Side-chain changes in a minibinder against 4-carboxymuconolactone decarboxylase

This site on 4-carboxymuconolactone decarboxylase from Actinomycetes posed a problem of mixed chemistry. Its helices presented aromatic and aliphatic side chains among arginines, glutamates and amides, so a binder had to cover nonpolar surface while accommodating charges of both signs. All structures and binding effects described here were model predictions, and experiments might show otherwise.

Target sequence: MLPGVLPDGDVDFHHGFAPELMDIGVEGVFGRLWSREGLARRDRSLLTLGMLIALGAEEELESHFRIAEQNGLTRGELAEVVYHTTGYVGFPAANSARQAATRAFAKRADEGDTAVT

Starting binder sequence: HRKLTREELLDLAQALDMMYTFLKYNEGSEIGPEIARYFIRRFSGDPNMSVAELMKAMKNMRDYILDILDAQ

Structure prediction before any mutation:
Amino acid sequence: MLPGVLPDGDVDFHHGFAPELMDIGVEGVFGRLWSREGLARRDRSLLTLGMLIALGAEEELESHFRIAEQNGLTRGELAEVVYHTTGYVGFPAANSARQAATRAFAKRADEGDTAVT
Amino acid sequence: HRKLTREELLDLAQALDMMYTFLKYNEGSEIGPEIARYFIRRFSGDPNMSVAELMKAMKNMRDYILDILDAQ
């Protein structure tokens, strides 16, 4: 638990109007957003995947495909996300997402132990 | 040395993932470097840690937690 503010007076975010903005962002965004009741974790993962696909964020997609499974999305549903987003972000971005998912799911199996298959 | 529940582990991985992603995609903005220094001061035991080292530590910790969750 690390409450507090930046030391030594170099706190650019605590000046002027709405000085608590950074504190709210850190504690609200990174510690509490995922646990808010108004949207289920699985739906938050769907939203997050859509944003990451549009950004072309392959590294982050790789990690979030794994998080989405932990939040209850099936691999069949995740495939549908890739298909659906093709219509909005275009085929190159959707294909990059497919490749990230392929790596995420293959890497987990391989890292469990030496590949046995 | 308290064991974290599956939900607590997932919450931590999600927070680390969001923090890493935010810093990566705001790296060129005015606010990104200041947010990174705020994180280093608040959450790091090493006040001289670079932004790059912070981001690598977040990513590595996230991936480690995900490996734990996948093994369950």

The binder had 72 residues in three helices. Helix 1 lay against target F30, L33, W34 and I67, with charged residues reaching target R41, E59 and E60. Helix 2 touched target M22 and V26, and helix 3 ran past target S63, R66 and Q70. A script chose the changes, and each variant was compared with its parent, the best design up to that point.

The first variant combined E34Y and R42F in helix 2. Binder E34 had no steady partner, and R42 rested against target P3. Predicted binding was essentially unchanged, and the parent was kept. In a shifted pose, Y34 lay against target F13 and M22, while F42 made no lasting contact. The added packing may have offset what was lost.

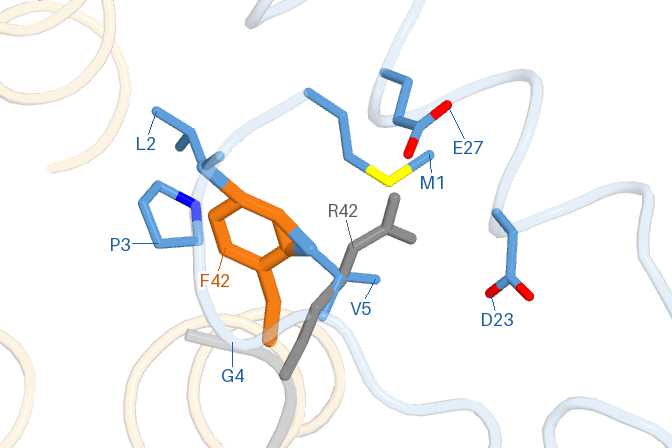
R42F near target P3, D23 and E27, with the old side chain in gray, the new one in orange and target residues in blue. Only one of the repeated predictions is pictured each time, with dashes for its possible hydrogen bonds; the text follows the consensus of the predictions, so the two can differ.

E7Q and M18K altered helix 1, where E7 formed a salt bridge with target R41 and M18 lay against target F30 and L33. The pair was computed to be unfavorable and was dropped. Q7 only grazed R41, while K18 contacted target F30 and W34 and hydrogen-bonded to the F30 backbone. Either losing the salt bridge or placing a charge among aromatic rings could have been responsible.

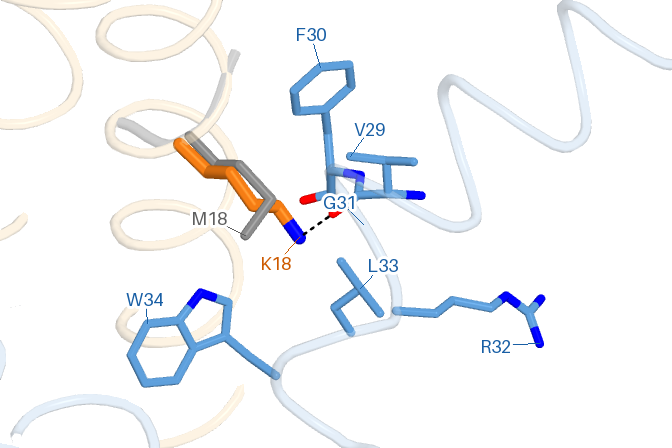
M18K beside target F30, L33 and W34.

Y25R replaced a helix 1 tyrosine that contacted target A57 and E60, and I31D replaced a helix 2 residue with no stable target contact. The changes were predicted to be tolerated, without benefit, and were not retained. R25 formed a salt bridge with target E60, but binder L66 lost its backbone hydrogen bond to target R66 and binder A15 left target F30, suggesting an even exchange.

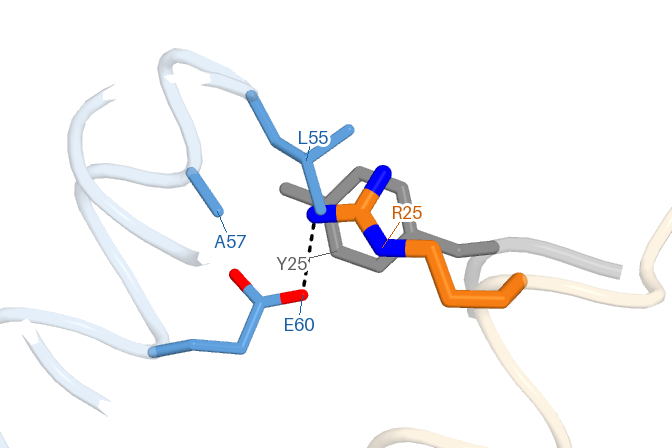
Y25R near target L55, A57 and E60, with the parent superposed on the new pose.

The next variant carried R6N in helix 1 and D67R in helix 3. Binder R6 had hydrogen-bonded to target Q70, and D67 had paired with target R66. Predicted binding was reduced, so the parent stood. N6 found no steady partner, and R67 lay against target E111 instead. Asparagine was probably too short to reach Q70, and the charge reversal removed an attraction to R66, but the effects were not separated.

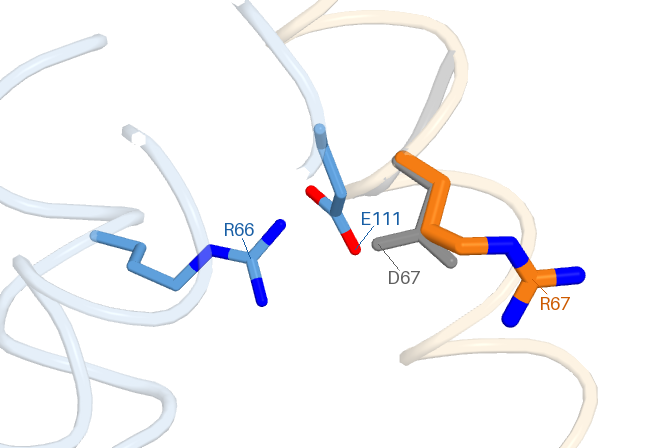
D67R with target R66 and E111, with the parent superposed on the new pose.

T21V was then combined with Y25R. Both original helix 1 residues touched target E60, and Y25 also reached target A57. There was no appreciable predicted gain or loss, and neither change was kept. V21 still lay against E60, while R25 settled against target L55 without a salt bridge. Valine, close to threonine in size, apparently served about as well.

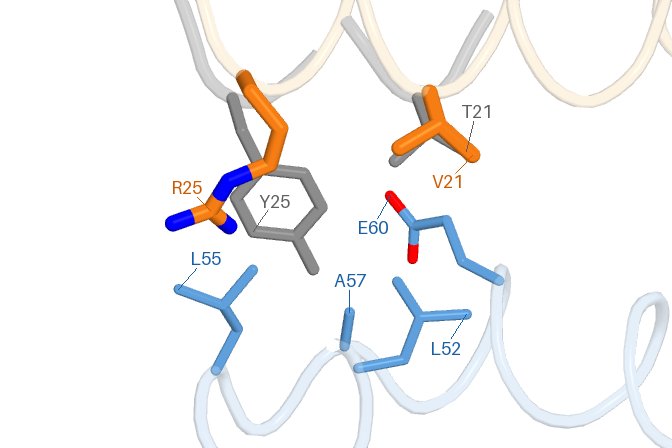
T21V and Y25R among target L52, L55, A57 and E60.

R6Y and E34H replaced the arginine bonded to target Q70 and the unengaged glutamate of helix 2. Predicted binding stayed about the same, as did the choice of parent. Y6 reproduced the hydrogen bonds to Q70, including that to its backbone, and H34 touched target F13. Reach and hydrogen bonding therefore seemed more relevant than charge at binder position 6.

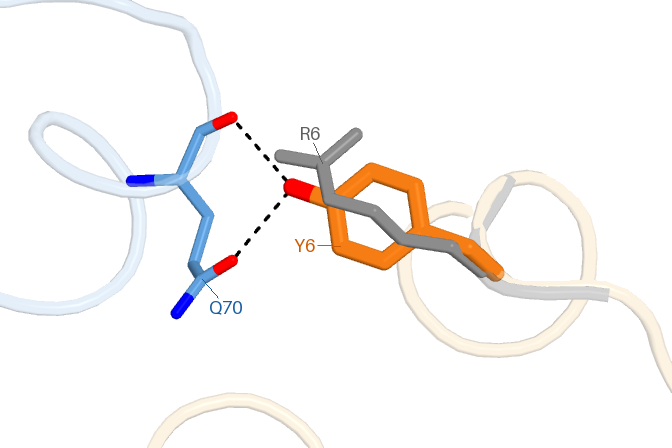
R6Y beside target Q70.

In helix 1, M18S removed the methionine on target F30 and L33, and K24W removed a lysine bridging target E59 and E60. The result was a predicted loss, and the variant was discarded. S18 hydrogen-bonded to target W34, whereas W24 had no persistent contact. The new bond probably could not repay the loss of nonpolar cover, the salt bridges, or both.

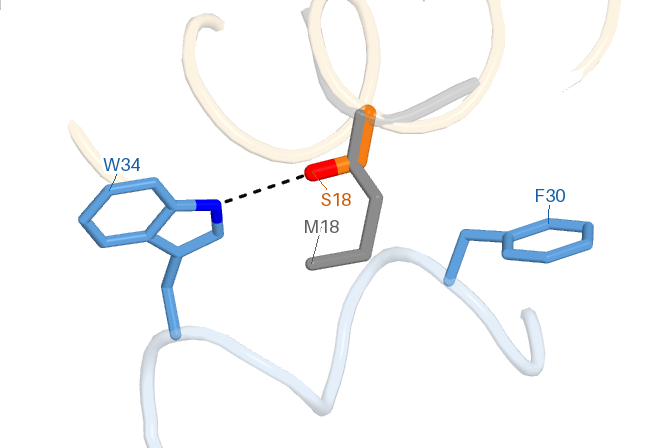
M18S near target F30 and W34, with the parent superposed on the new pose.

I31L and R42M both fell in helix 2, where I31 had no steady target partner and R42 touched target P3. They were computed to be roughly neutral and were not carried forward. L31 remained unengaged, and M42 moved onto target I24. Together with R42F, this suggested that binder position 42 did not need its charge.

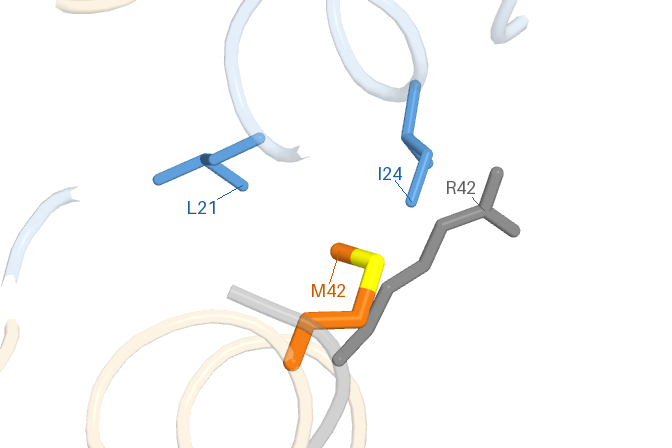
R42M near target L21 and I24, with the parent superposed on the new pose.

R62Q and L69A shortened side chains in helix 3. R62 had lain against target S63 and hydrogen-bonded to it, and L69 had covered part of target Q70. The pair was predicted to be damaging and was set aside. The variant could not be placed reliably on the target, leaving its contacts unknown. Weaker support from helix 3 was plausible, through either change.

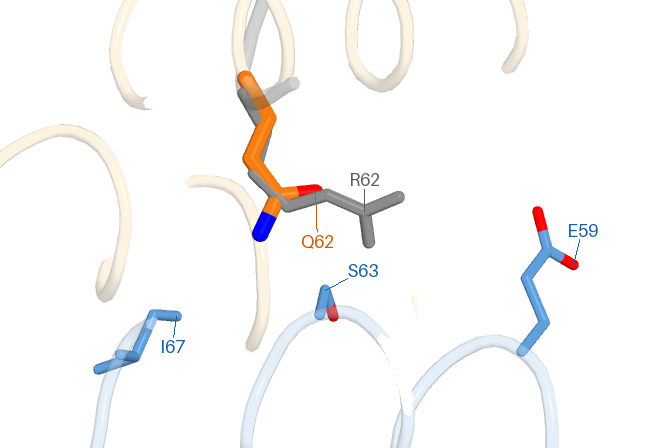
R62Q near target E59, S63 and I67, with the variant superposed on the parent's pose.

Another variant joined L10Y in helix 1 to R42F, replacing residues that rested on target Q70 and P3, respectively. Predicted binding was greatly reduced, and the parent was retained. No dependable binding geometry emerged. Because R42F had been tolerated alongside E34Y, suspicion fell on L10Y, whose larger, rigid ring may not have fitted where leucine did.

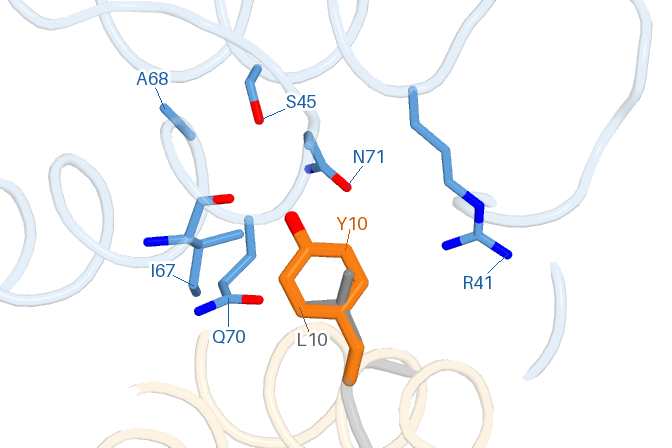
L10Y near target R41, I67, Q70 and N71, with the variant superposed on the parent's pose.

Q14D was tried with R62Y. Binder Q14, in helix 1, lay against target W34 and I67 and hydrogen-bonded to target R41 and N71, while R62 engaged target S63. This combination was computed to be unfavorable and was not kept. Its pose was too uncertain to assign contacts. Aspartate may have been too short at position 14, although the loss of R62, shared with an earlier unfavorable variant, was also a candidate.

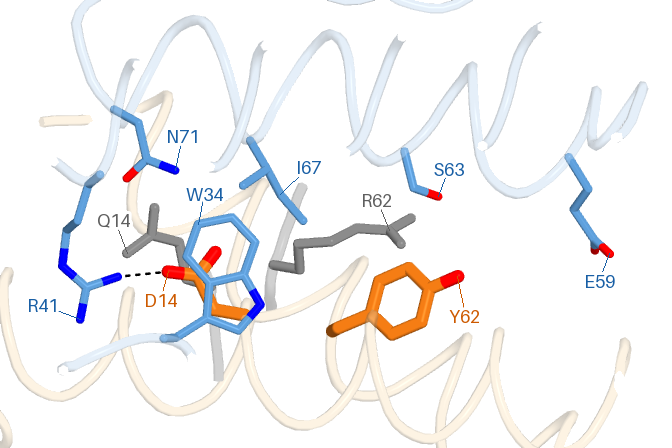
Q14D and R62Y with target W34, R41, S63, I67 and N71.

Q14E changed the same glutamine between target W34, R41, I67 and N71, and P33Q changed a helix 2 proline with no steady target contact. Predicted binding was improved, and this variant became the parent. E14 preserved the packing and the hydrogen bond to N71, and now formed a salt bridge with R41. Q33 remained unengaged. Adding a complementary charge at glutamine's length was the likely benefit, although an effect of removing the proline could not be excluded.

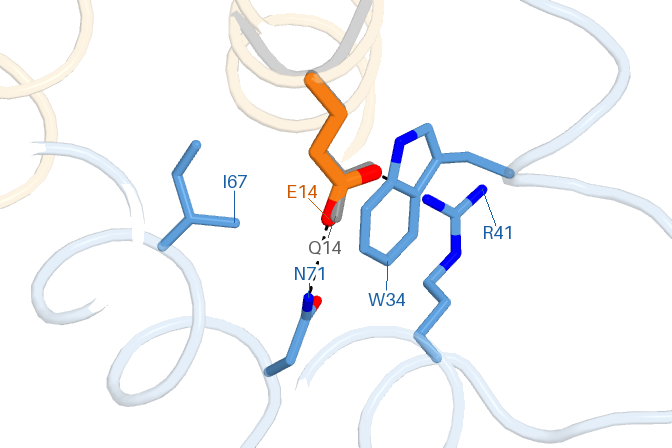
Q14E among target W34, R41, I67 and N71, with the previous parent superposed on the new pose.

On this background, Y25D replaced the tyrosine on target A57 and E60, and D63L replaced a helix 3 aspartate that grazed target R66. A large predicted loss followed, and both changes were dropped. D25 only brushed target L55, L63 only brushed target S63 and R66, and binder D17 lost its hydrogen bond to S63. Trading the ring's packing for a negative charge near target E60 was a likely cause, though D63L may have contributed.

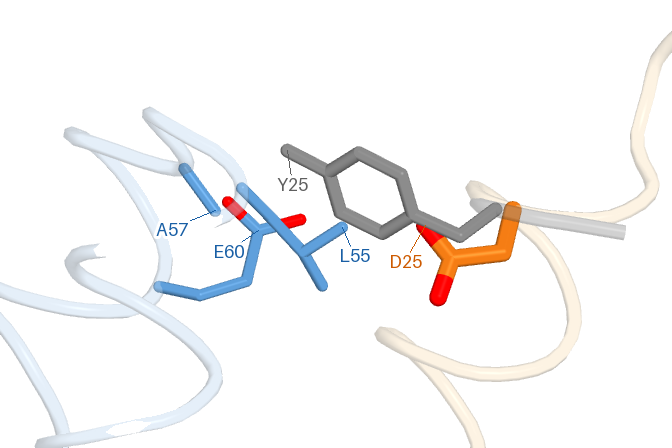
Y25D near target L55, A57 and E60.

D17A and Y38R came next. In the parent, helix 1 residue D17 hydrogen-bonded to target S63 and H64 and touched target I67, while Y38 in helix 2 by then only grazed target V29. The pair was predicted to be advantageous and was carried forward. A17 sat against target H64, binder L66 gained contact with S63, and R38 had no steady partner. The aspartate's hydrogen bonds may not have repaid the cost of stripping water from its charge, but neither change was tested alone.

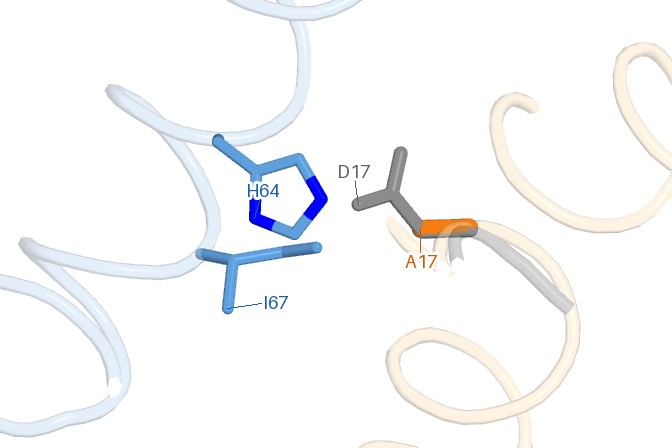
D17A beside target H64 and I67, with the previous parent superposed on the new pose.

K24W was then paired with L66A. K24 formed salt bridges with target E59 and E60, and L66 in helix 3 lay across target S63, R66 and I67. The variant was computed to be strongly unfavorable and was rejected. With no reliable pose, the cause could only be inferred: tryptophan could not supply the charge, and alanine could not fill the leucine's space. Both variants containing K24W had fared poorly, but each had also lost a nonpolar side chain at the interface.

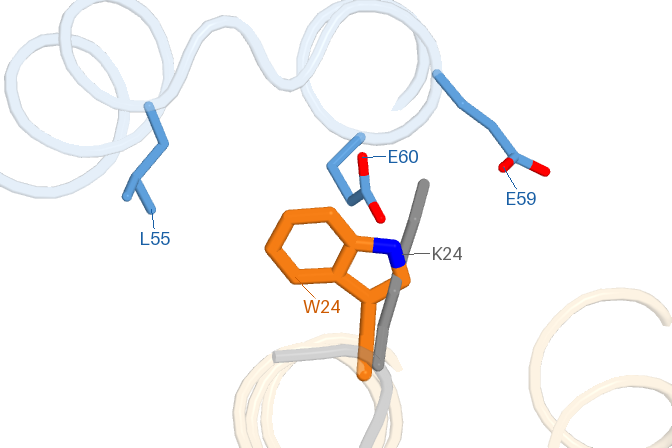
K24W near target L55, E59 and E60, with the variant superposed on the parent's pose.

R6L and D63Q replaced the arginine hydrogen-bonded to target Q70 and an aspartate in marginal contact with target S63 and R66. Predicted binding was reduced, leaving the parent in place. L6 made no lasting contact, and Q63 only skimmed R66. As with R6N, and unlike R6Y, position 6 had lost its bond to Q70, which made that the more likely explanation.

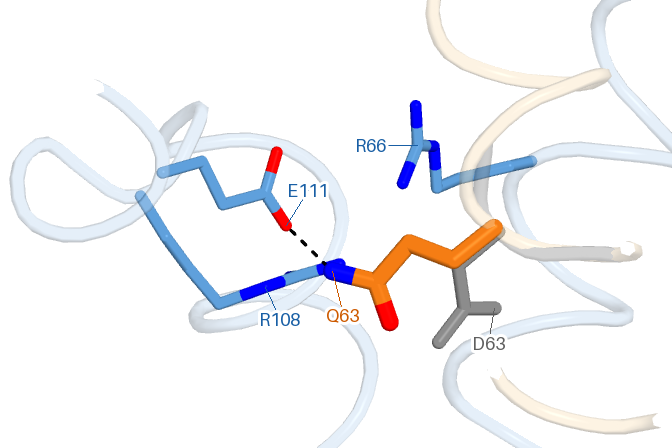
D63Q near target R66, R108 and E111, with the parent superposed on the new pose.

T21S was combined with Y25R, in a parent where T21 touched target E60 and Y25 touched target A57. The outcome was a predicted gain, and both changes were adopted. S21 hydrogen-bonded to E60 and R25 formed a salt bridge with it, while binder K24 gave up its bridge to target E59. Y25R had brought no benefit with I31D or T21V in an earlier parent. The gain may therefore have depended on serine and arginine engaging E60 together, or on the intervening changes.

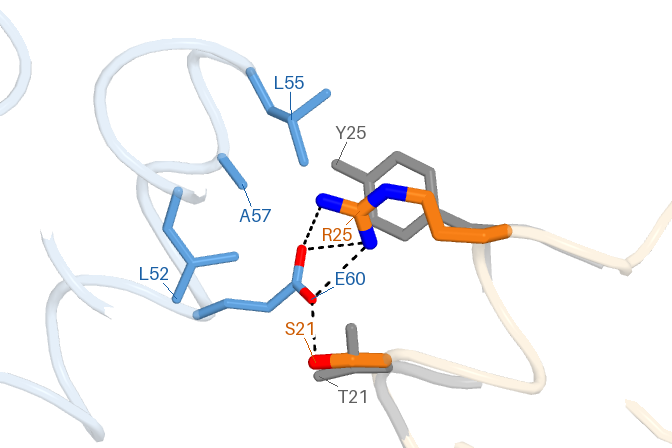
T21S and Y25R near target L55, A57 and E60, with the previous parent superposed on the new pose.

E34K and I35V altered neighboring helix 2 residues, neither in steady contact with the target. Predicted binding was effectively unchanged, and the parent was kept. The new side chains also found no partners, which probably explained why even a charge reversal mattered so little.

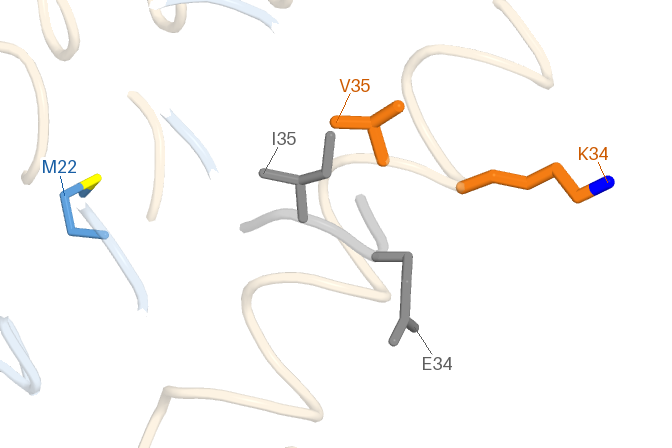
E34K and I35V with target M22.

The best design carried Q14E, D17A, T21S, Y25R, P33Q and Y38R. Its predicted binding was greatly improved over the start, and its interface was modelled with confidence.

Final binder sequence: HRKLTREELLDLAEALAMMYSFLKRNEGSEIGQEIARRFIRRFSGDPNMSVAELMKAMKNMRDYILDILDAQ

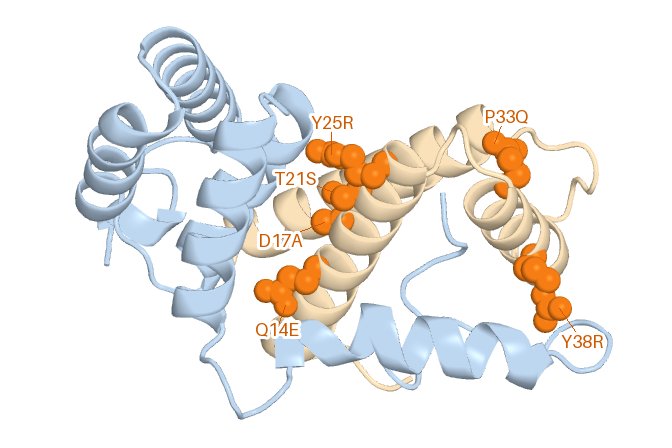
The final complex, with the target in pale blue, the binder in pale orange and the side chains that differ from the start as orange spheres.

Overall, the predictions favored an interface carried by binder helices 1 and 3. In helix 1, they favored acids at positions 11 and 14 facing target R41, with glutamate at 14 long enough also to reach target W34, I67 and N71. The best design placed a small nonpolar residue at 17 against target H64, methionines at 18 and 19 on target L33 and F30, and a small hydroxyl side chain at 21 with a cation at 25 for target E60. Target Q70 was suited by a long hydrogen-bonding side chain at 6, arginine or tyrosine, and leucines at 10 and 69. In helix 3, R62 engaged target E59 and S63, L66 covered the surface around target I67, and D67 and D70 paired with target R66. Binder positions 31, 34, 35 and 42 in helix 2 accepted substitutions.

Because changes came in pairs, the features to avoid remained inferences. Predicted losses accompanied asparagine or leucine at binder position 6, tyrosine at 10, aspartate at 14 or 25, a polar or charged residue at 18, tryptophan at 24 and arginine at 67. They also accompanied replacing binder E7, R62 or D63, and trimming L66 or L69 to alanine. The predictions thus favored keeping the nonpolar contacts intact and meeting the target's charges with complementary side chains of sufficient reach.